# A minibinder against a Streptomyces glycosyltransferase

The target was a glycosyltransferase family 2 protein from Streptomyces, possibly a single domain of it. Its site combined a largely hydrophobic strand with neighbouring helices and loops.

Target sequence: MMRTAVITLAAGRHRHLALQQAGLAAGSRTPEQYVVVAMDDPGLGGVLAGRRPAATIVGCPVRDGNLPLARARNLGAARALERGAELLVFLDVDCVPGERLLERYAQAAGPGGGRWATVPHSRERWWAGFPAACA

Starting minibinder, 63 residues: MLFVSPGTRHFSAEETSDGRKVVTHYIVIERNGKRYYIIYLLPGDDDDDDEIAEQISELADLL

Modelled complex:
């Protein structure tokens, strides 16, 4: 079994994040970890509290008003790896995953999973769609 | 300790019905006999190969 962590970086966008969490809960495969990196956003944990999948909130300070995306990704990755993740899926906060997104990624990443790396699935969407561009 | 990179980064580009491009980056890192799979789902117009390459390097140091 491929232990999967979904990692999302967020600064605000609480409604989008709540929709993402609901999309993950409705999926055919739920992630073992849902890590949300909150970039100077102390209220974020309350948005996700008490809902599935349970979110692990990782704080990330913002300096000079510029969002530290690379550092935030690494903080989320470190938390996921500490808890045994083998597949790290970085989802944009605006992405509401389709029903089979994680199932397809786990299938592609596993021991027999090289198939998606050799045959692009450009006609098939592995996720429900691309959300509107972030501001 | 064994890295499976940087030549293991793969791309899959798709378009939505409204013409927006989505690029999935697939990276395999192998360390201490264990494989780690990293997937980034990014908009095509926000893709920055240099930023992603730097993050892959930093992530490999965490493993």
């Amino acid at each position: 079994m491929m232990r999967t962590a979904v990692i999302t970086l967020a600064a605000g966008r609480h409604r989008h994040l709540a929709l993402q969490q609901a999309g993950l809960a409705a999926g055919s495969r739920t992630p073992e970890q849902y890590v949300v990196v909150a970039m100077d956003d102390p209220g974020l944990g309350g948005v996700l509290a008490g809902r599935r999948p349970a979110a692990t909130i990782v704080g990330c300070p913002v300096r000079d008003g510029n969002l530290p995306l690379a550092r935030a990704r690494n903080l989320g990755a470190a938390r996921a790896l500490e808890r045994g993740a083998e597949l790290l899926v970085f989802l944009d906060v605006d992405c509401v995953p389709g029903e089979r997104l994680l199932e397809r990624y786990a299938q592609a990443a596993g021991p027999g999973g090289g198939r998606w790396a050799t045959v692009p699935h450009s006609r098939e969407r592995w996720w429900a769609g691309f959300p509107a561009a972030c501001a | 300790m064994l890295f499976v990179s940087p030549g293991t980064r793969h791309f899959s580009a798709e378009e939505t019905s409204d013409g927006r491009k989505v690029v999935t980056h697939y990276i395999v890192i192998e360390r201490n006999g264990k494989r780690y799979y990293i997937i980034y789902l990014l908009p095509g117009d926000d893709d920055d190969d240099d930023e992603i390459a730097e993050q892959i390097s930093e992530l490999a140091d965490l493993l």

Initially, the binder's third strand paired through backbone hydrogen bonds with target Glu86, Leu88 and Phe90, while its helix lay along target Arg73 to Leu81. All structures and changes in binding came from prediction, not measurement.

## The paired strand and its flanks

The first variant combined H10R, E14F, Q55N and E58Q, and predicted binding was essentially unchanged. In a shifted pose, binder position 14 left target His121 and Ser122, and binder Asn55 only grazed target Ala70 and Arg73. A new salt bridge from binder Arg20 to target Asp94 may have compensated. The starting design was retained.

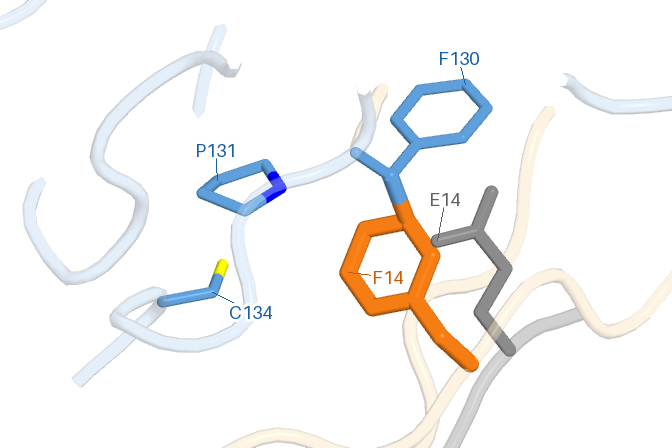
E14F near target Phe130 and Pro131, with the old binder laid onto the new pose, the old side chain gray, the new one orange and target residues blue. These views use one predicted model apiece and draw its polar contacts as dashes; a bond that most other predictions lack is treated as absent in the text.

With I38N and I39Y, predicted affinity fell sharply. The two isoleucines had rested against target Leu87, Leu88, Phe90, Tyr105 and Trp116, and the variant could not be placed reliably. Polar asparagine or bulky tyrosine may have suited this hydrophobic surface poorly.

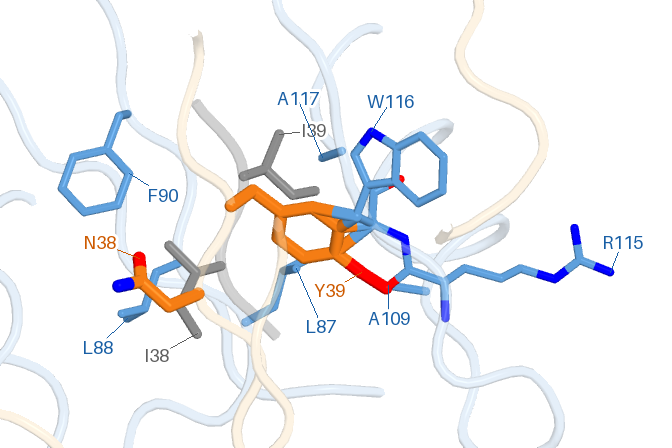
I39Y and I38N beside target Leu87, Leu88, Phe90 and Trp116.

The single swap L41I improved predicted binding and was carried forward. Binder Ile41 kept the backbone hydrogen bond with target Phe90, added one with target Asp92, and packed against target Leu91 and Leu101 instead of Leu91 and Trp127. Beta-branched residues favor extended backbones, which may have helped lengthen the pairing.

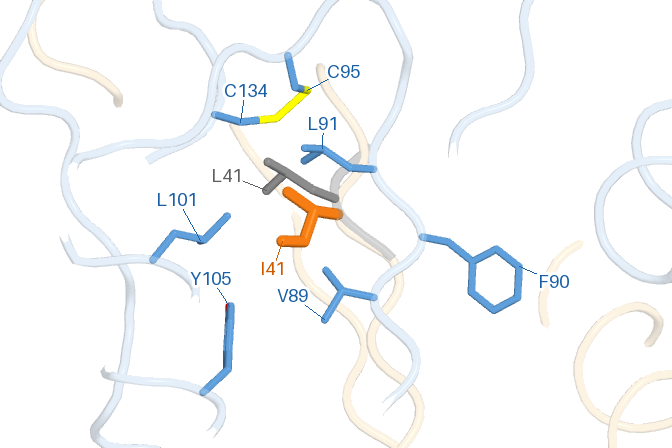
L41I among target Phe90, Leu91 and Leu101.

A variant carrying R20Q and L63F greatly underperformed the best design so far in silico. Binder position 20 lost its contact with target Pro131, whereas binder Phe63 still met target Leu81. The pose moved, separating binder Ile39 from target Val89, so either peripheral swap may have disturbed the centre.

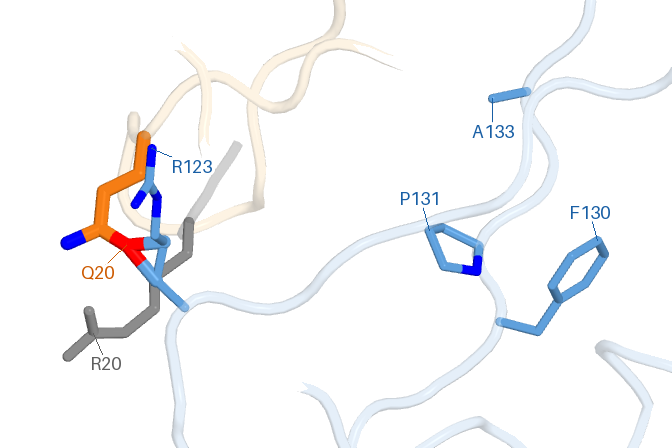
R20Q near target Phe130 and Pro131.

E15R left predicted binding about the same and was not kept. The glutamate had no persistent partner, and the arginine merely brushed target His121, apparently too lightly to matter.

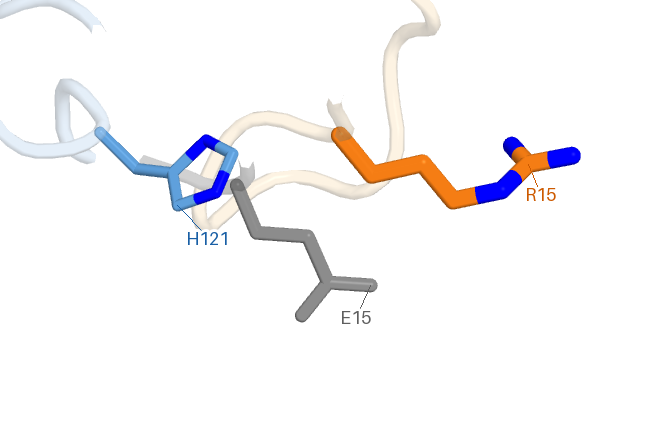
E15R beside target His121.

Pairing I39V with Q55T reduced predicted binding. Binder Val39 preserved the strand pairing, exchanging contact with target Leu87 for Trp116. Binder Thr55 still touched target Arg73 but lacked the glutamine's hydrogen bonds to target Ala70, Arg73 and Asn74, a plausible cost that this pair could not isolate.

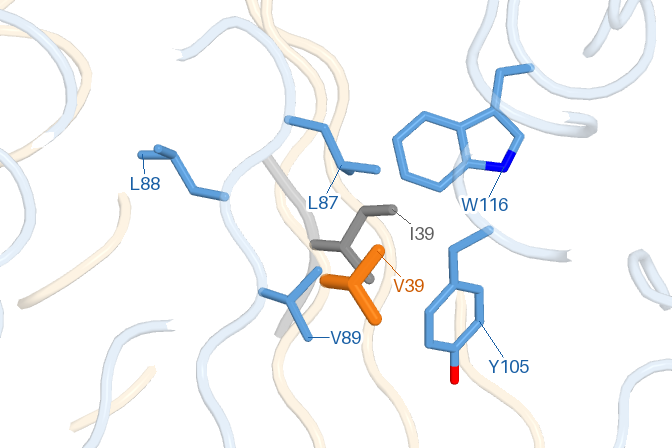
I39V among target Leu87, Val89, Tyr105 and Trp116.

## Side chains and backbone of the third strand

The predicted effect of V4H, T24M, Y37S and L63Y was strongly negative. Binder Tyr37 had packed against target Met2, Leu87 and Ala109 and hydrogen-bonded to the Ala109 backbone. Serine was probably too small to do likewise, but no dependable complex emerged, and the other swaps may have contributed.

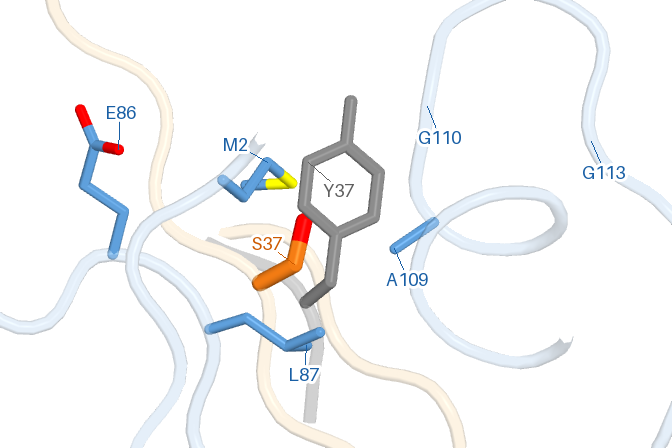
Y37S near target Met2, Leu87 and Ala109.

When R9W, V22L, Y37S and Q55N were combined, predicted affinity dropped steeply. The binding geometry was again unresolved. Binder Arg9 and Val22 had lacked lasting target contacts, which pointed tentatively to the lost ring at position 37 or the shortened amide at 55.

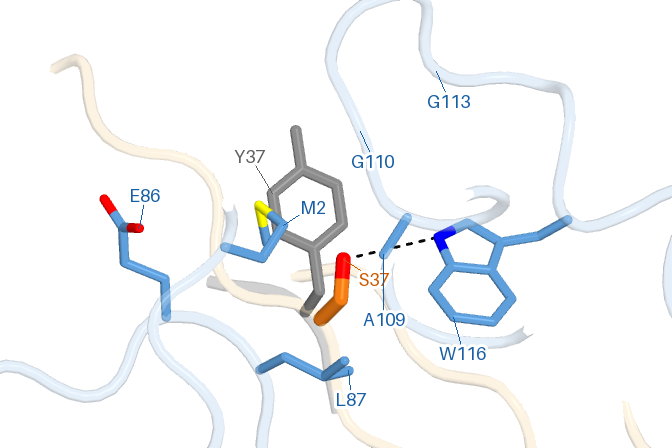
Y37S with target Met2, Leu87, Ala109 and Trp116.

I39P alone greatly reduced predicted binding. Binder Ile39 had formed backbone hydrogen bonds with target Leu88 and Phe90. Proline lacks the amide hydrogen and distorts strands, which probably explained why no credible complex was found.

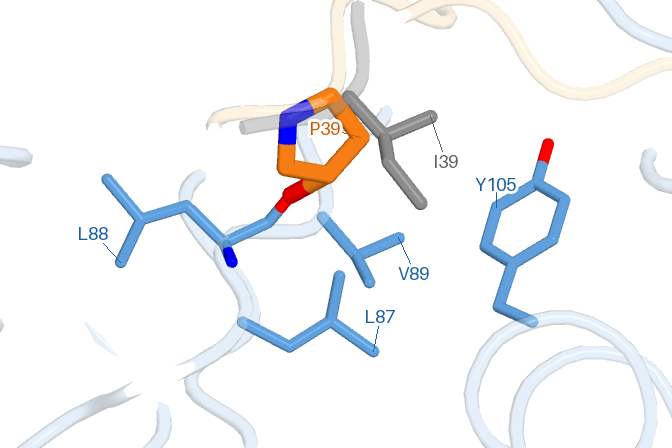
I39P beside target Leu87, Leu88, Val89 and Tyr105.

The variant with F11L, S17Q, Y36N and I39Y underperformed by a wide margin in silico, and its placement was uncertain. Binder Tyr36 had covered target Leu81, a role ill suited to asparagine. Tyrosine may also have crowded binder position 39, although that swap was never tested alone.

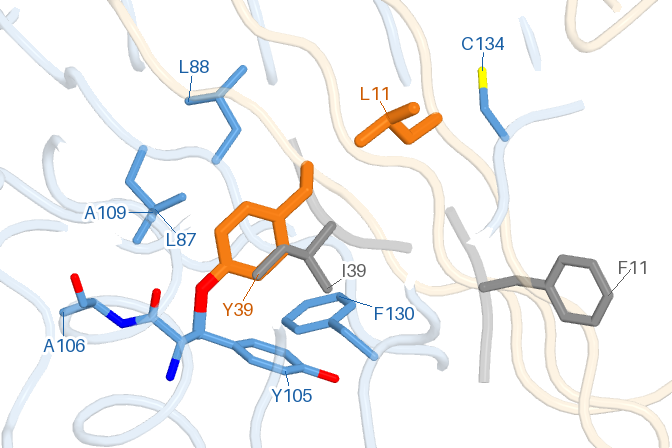
I39Y and F11L with target Leu87, Tyr105 and Phe130.

## The helix face and the target's loops

With Q55T on its own, predicted affinity fell markedly. Binder Gln55 had hydrogen-bonded to target Arg73, Asn74 and the Ala70 backbone, whereas threonine, presumably too short, only leaned on Arg73. Binder Tyr37 also lost its hydrogen bond to target Ala109. A salt bridge gained between binder Glu51 and target Arg73 evidently did not make up the difference.

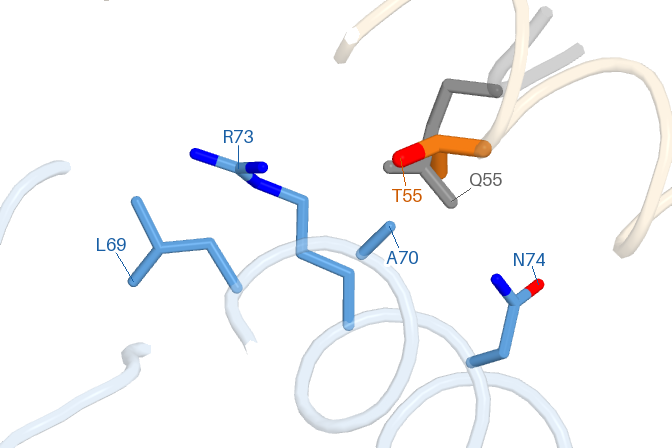
Q55T facing target Ala70, Arg73 and Asn74.

Together, V4L, F11L, S17H and E58N had a roughly neutral predicted effect and were not retained. Binder His17 settled against target Trp127 and Phe130, but binder Asn58 touched target Asn74 without the former hydrogen bond, and binder Ile41 lost its pairing with target Asp92. Gains and losses may have cancelled.

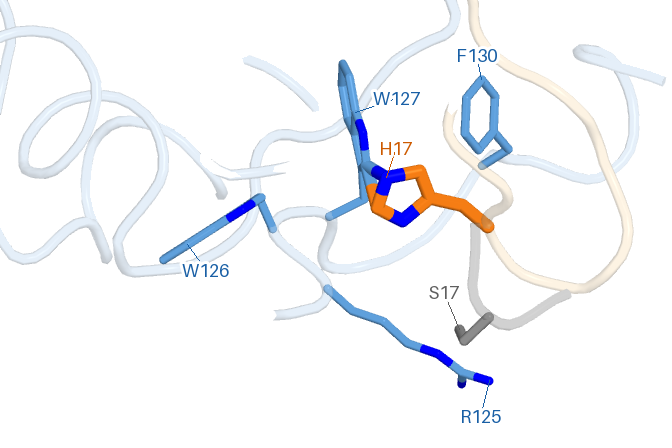
S17H near target Trp127 and Phe130, with the old binder laid onto the new pose.

A variant bearing A13E, E15R, S17V and I39V outperformed the best design so far in silico and replaced it. In a shifted pose, binder positions 13 and 15, previously without stable partners, engaged target His121, and binder Val17 met target Trp127. Binder Val39 kept the pairing and lay against target Val89, Tyr105 and Trp116. The added loop contacts may have helped, but no single swap could be credited, and E15R alone had been neutral.

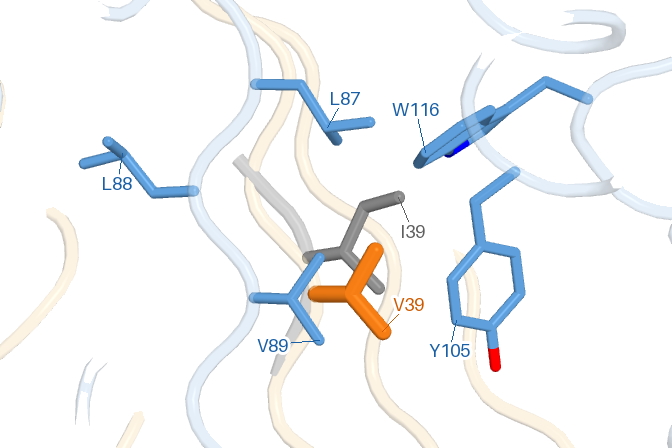
I39V against target Val89, Tyr105 and Trp116.

## Both faces of the paired strand

R20M with V39E had a large negative predicted effect. Binder Met20 touched target Ala132, whereas arginine had met Phe130 and Pro131. Binder Glu39 kept the pairing and even hydrogen-bonded to target Tyr105, but placing a charge among hydrophobic neighbours may have cost more than that bond returned.

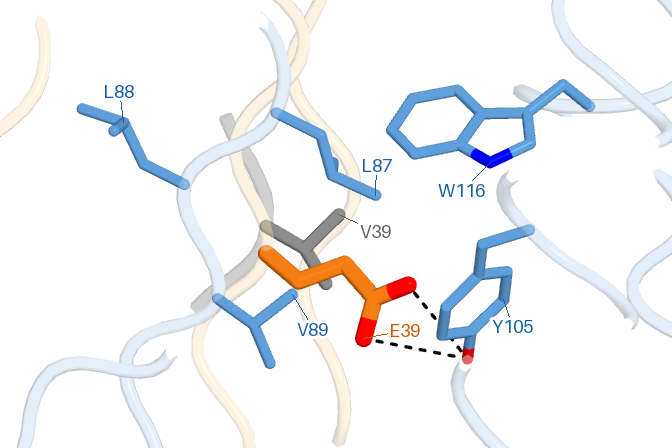
V39E among target Val89, Tyr105 and Trp116.

After Y40I and E54R, predicted affinity rose, and both swaps were kept. Binder Ile40 rested on target Phe90 as tyrosine had, and binder position 54 made no consistent target contact before or after. The contacts did not explain the gain.

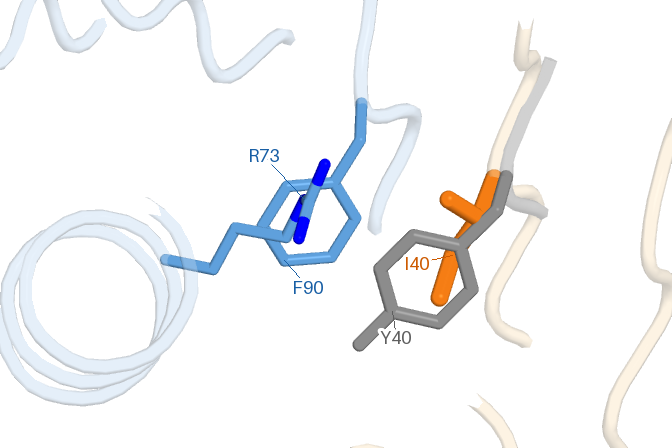
Y40I beside target Arg73 and Phe90.

Combining K34Y, Y36F, Y37H and L59I severely reduced predicted binding. Binder position 34 left target Glu86, and binder His37 kept most of the tyrosine's contacts but missed target Trp116. As the pose moved, binder Gln55 lost its hydrogen bond to target Asn74. These losses may have outweighed new packing by binder Ile41 and Ile59.

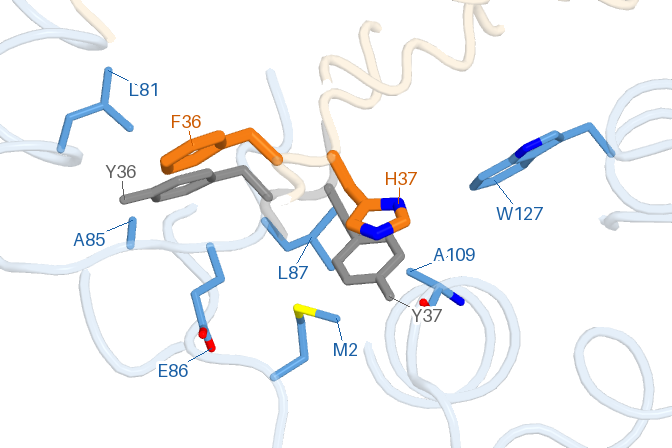
Y37H and Y36F near target Met2, Leu81, Leu87 and Ala109.

## The interface as a whole

The best design overall was the variant that added Y40I and E54R to the retained L41I, A13E, E15R, S17V and I39V. It far outperformed the starting design in silico, with a confidently predicted interface.

Final sequence: MLFVSPGTRHFSEERTVDGRKVVTHYIVIERNGKRYYIVIILPGDDDDDDEIARQISELADLL

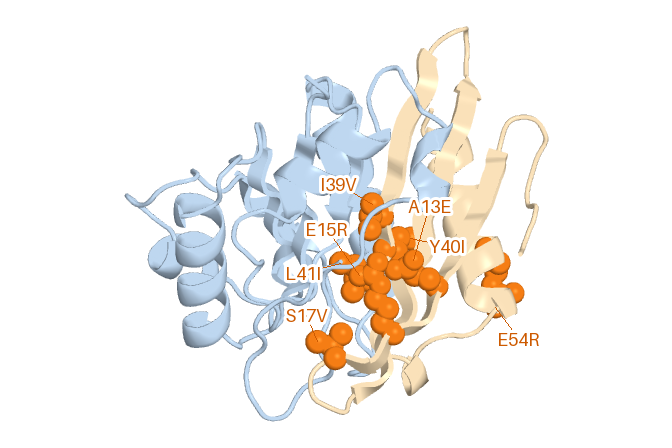
The final complex, with the target pale blue, the binder pale orange and side chains that differ from the start as orange spheres.

The predictions favored a binder whose positions 37, 39 and 41 paired with the backbone of target Glu86, Leu88 and Phe90. On that strand they favored tyrosine at 37, reaching target Met2, Ala109 and Trp116, followed by beta-branched hydrophobic residues: isoleucine at 38, 40 and 41, and valine or isoleucine at 39. On the binder's helix, Gln55 supplied a long polar side chain for target Arg73 and Asn74, supported by binder Glu58, while leucines at 59, 62 and 63 covered nonpolar surface around target Phe90 and Leu81. Binder Arg15 and Arg20 added loop contacts at target His121 and Pro131.

The predictions argued most clearly against proline at binder position 39 and threonine at 55, each tested alone. Less certainly, because the evidence came from combined swaps, they disfavored tyrosine or glutamate at 39, asparagine at 38 and smaller replacements for Tyr37.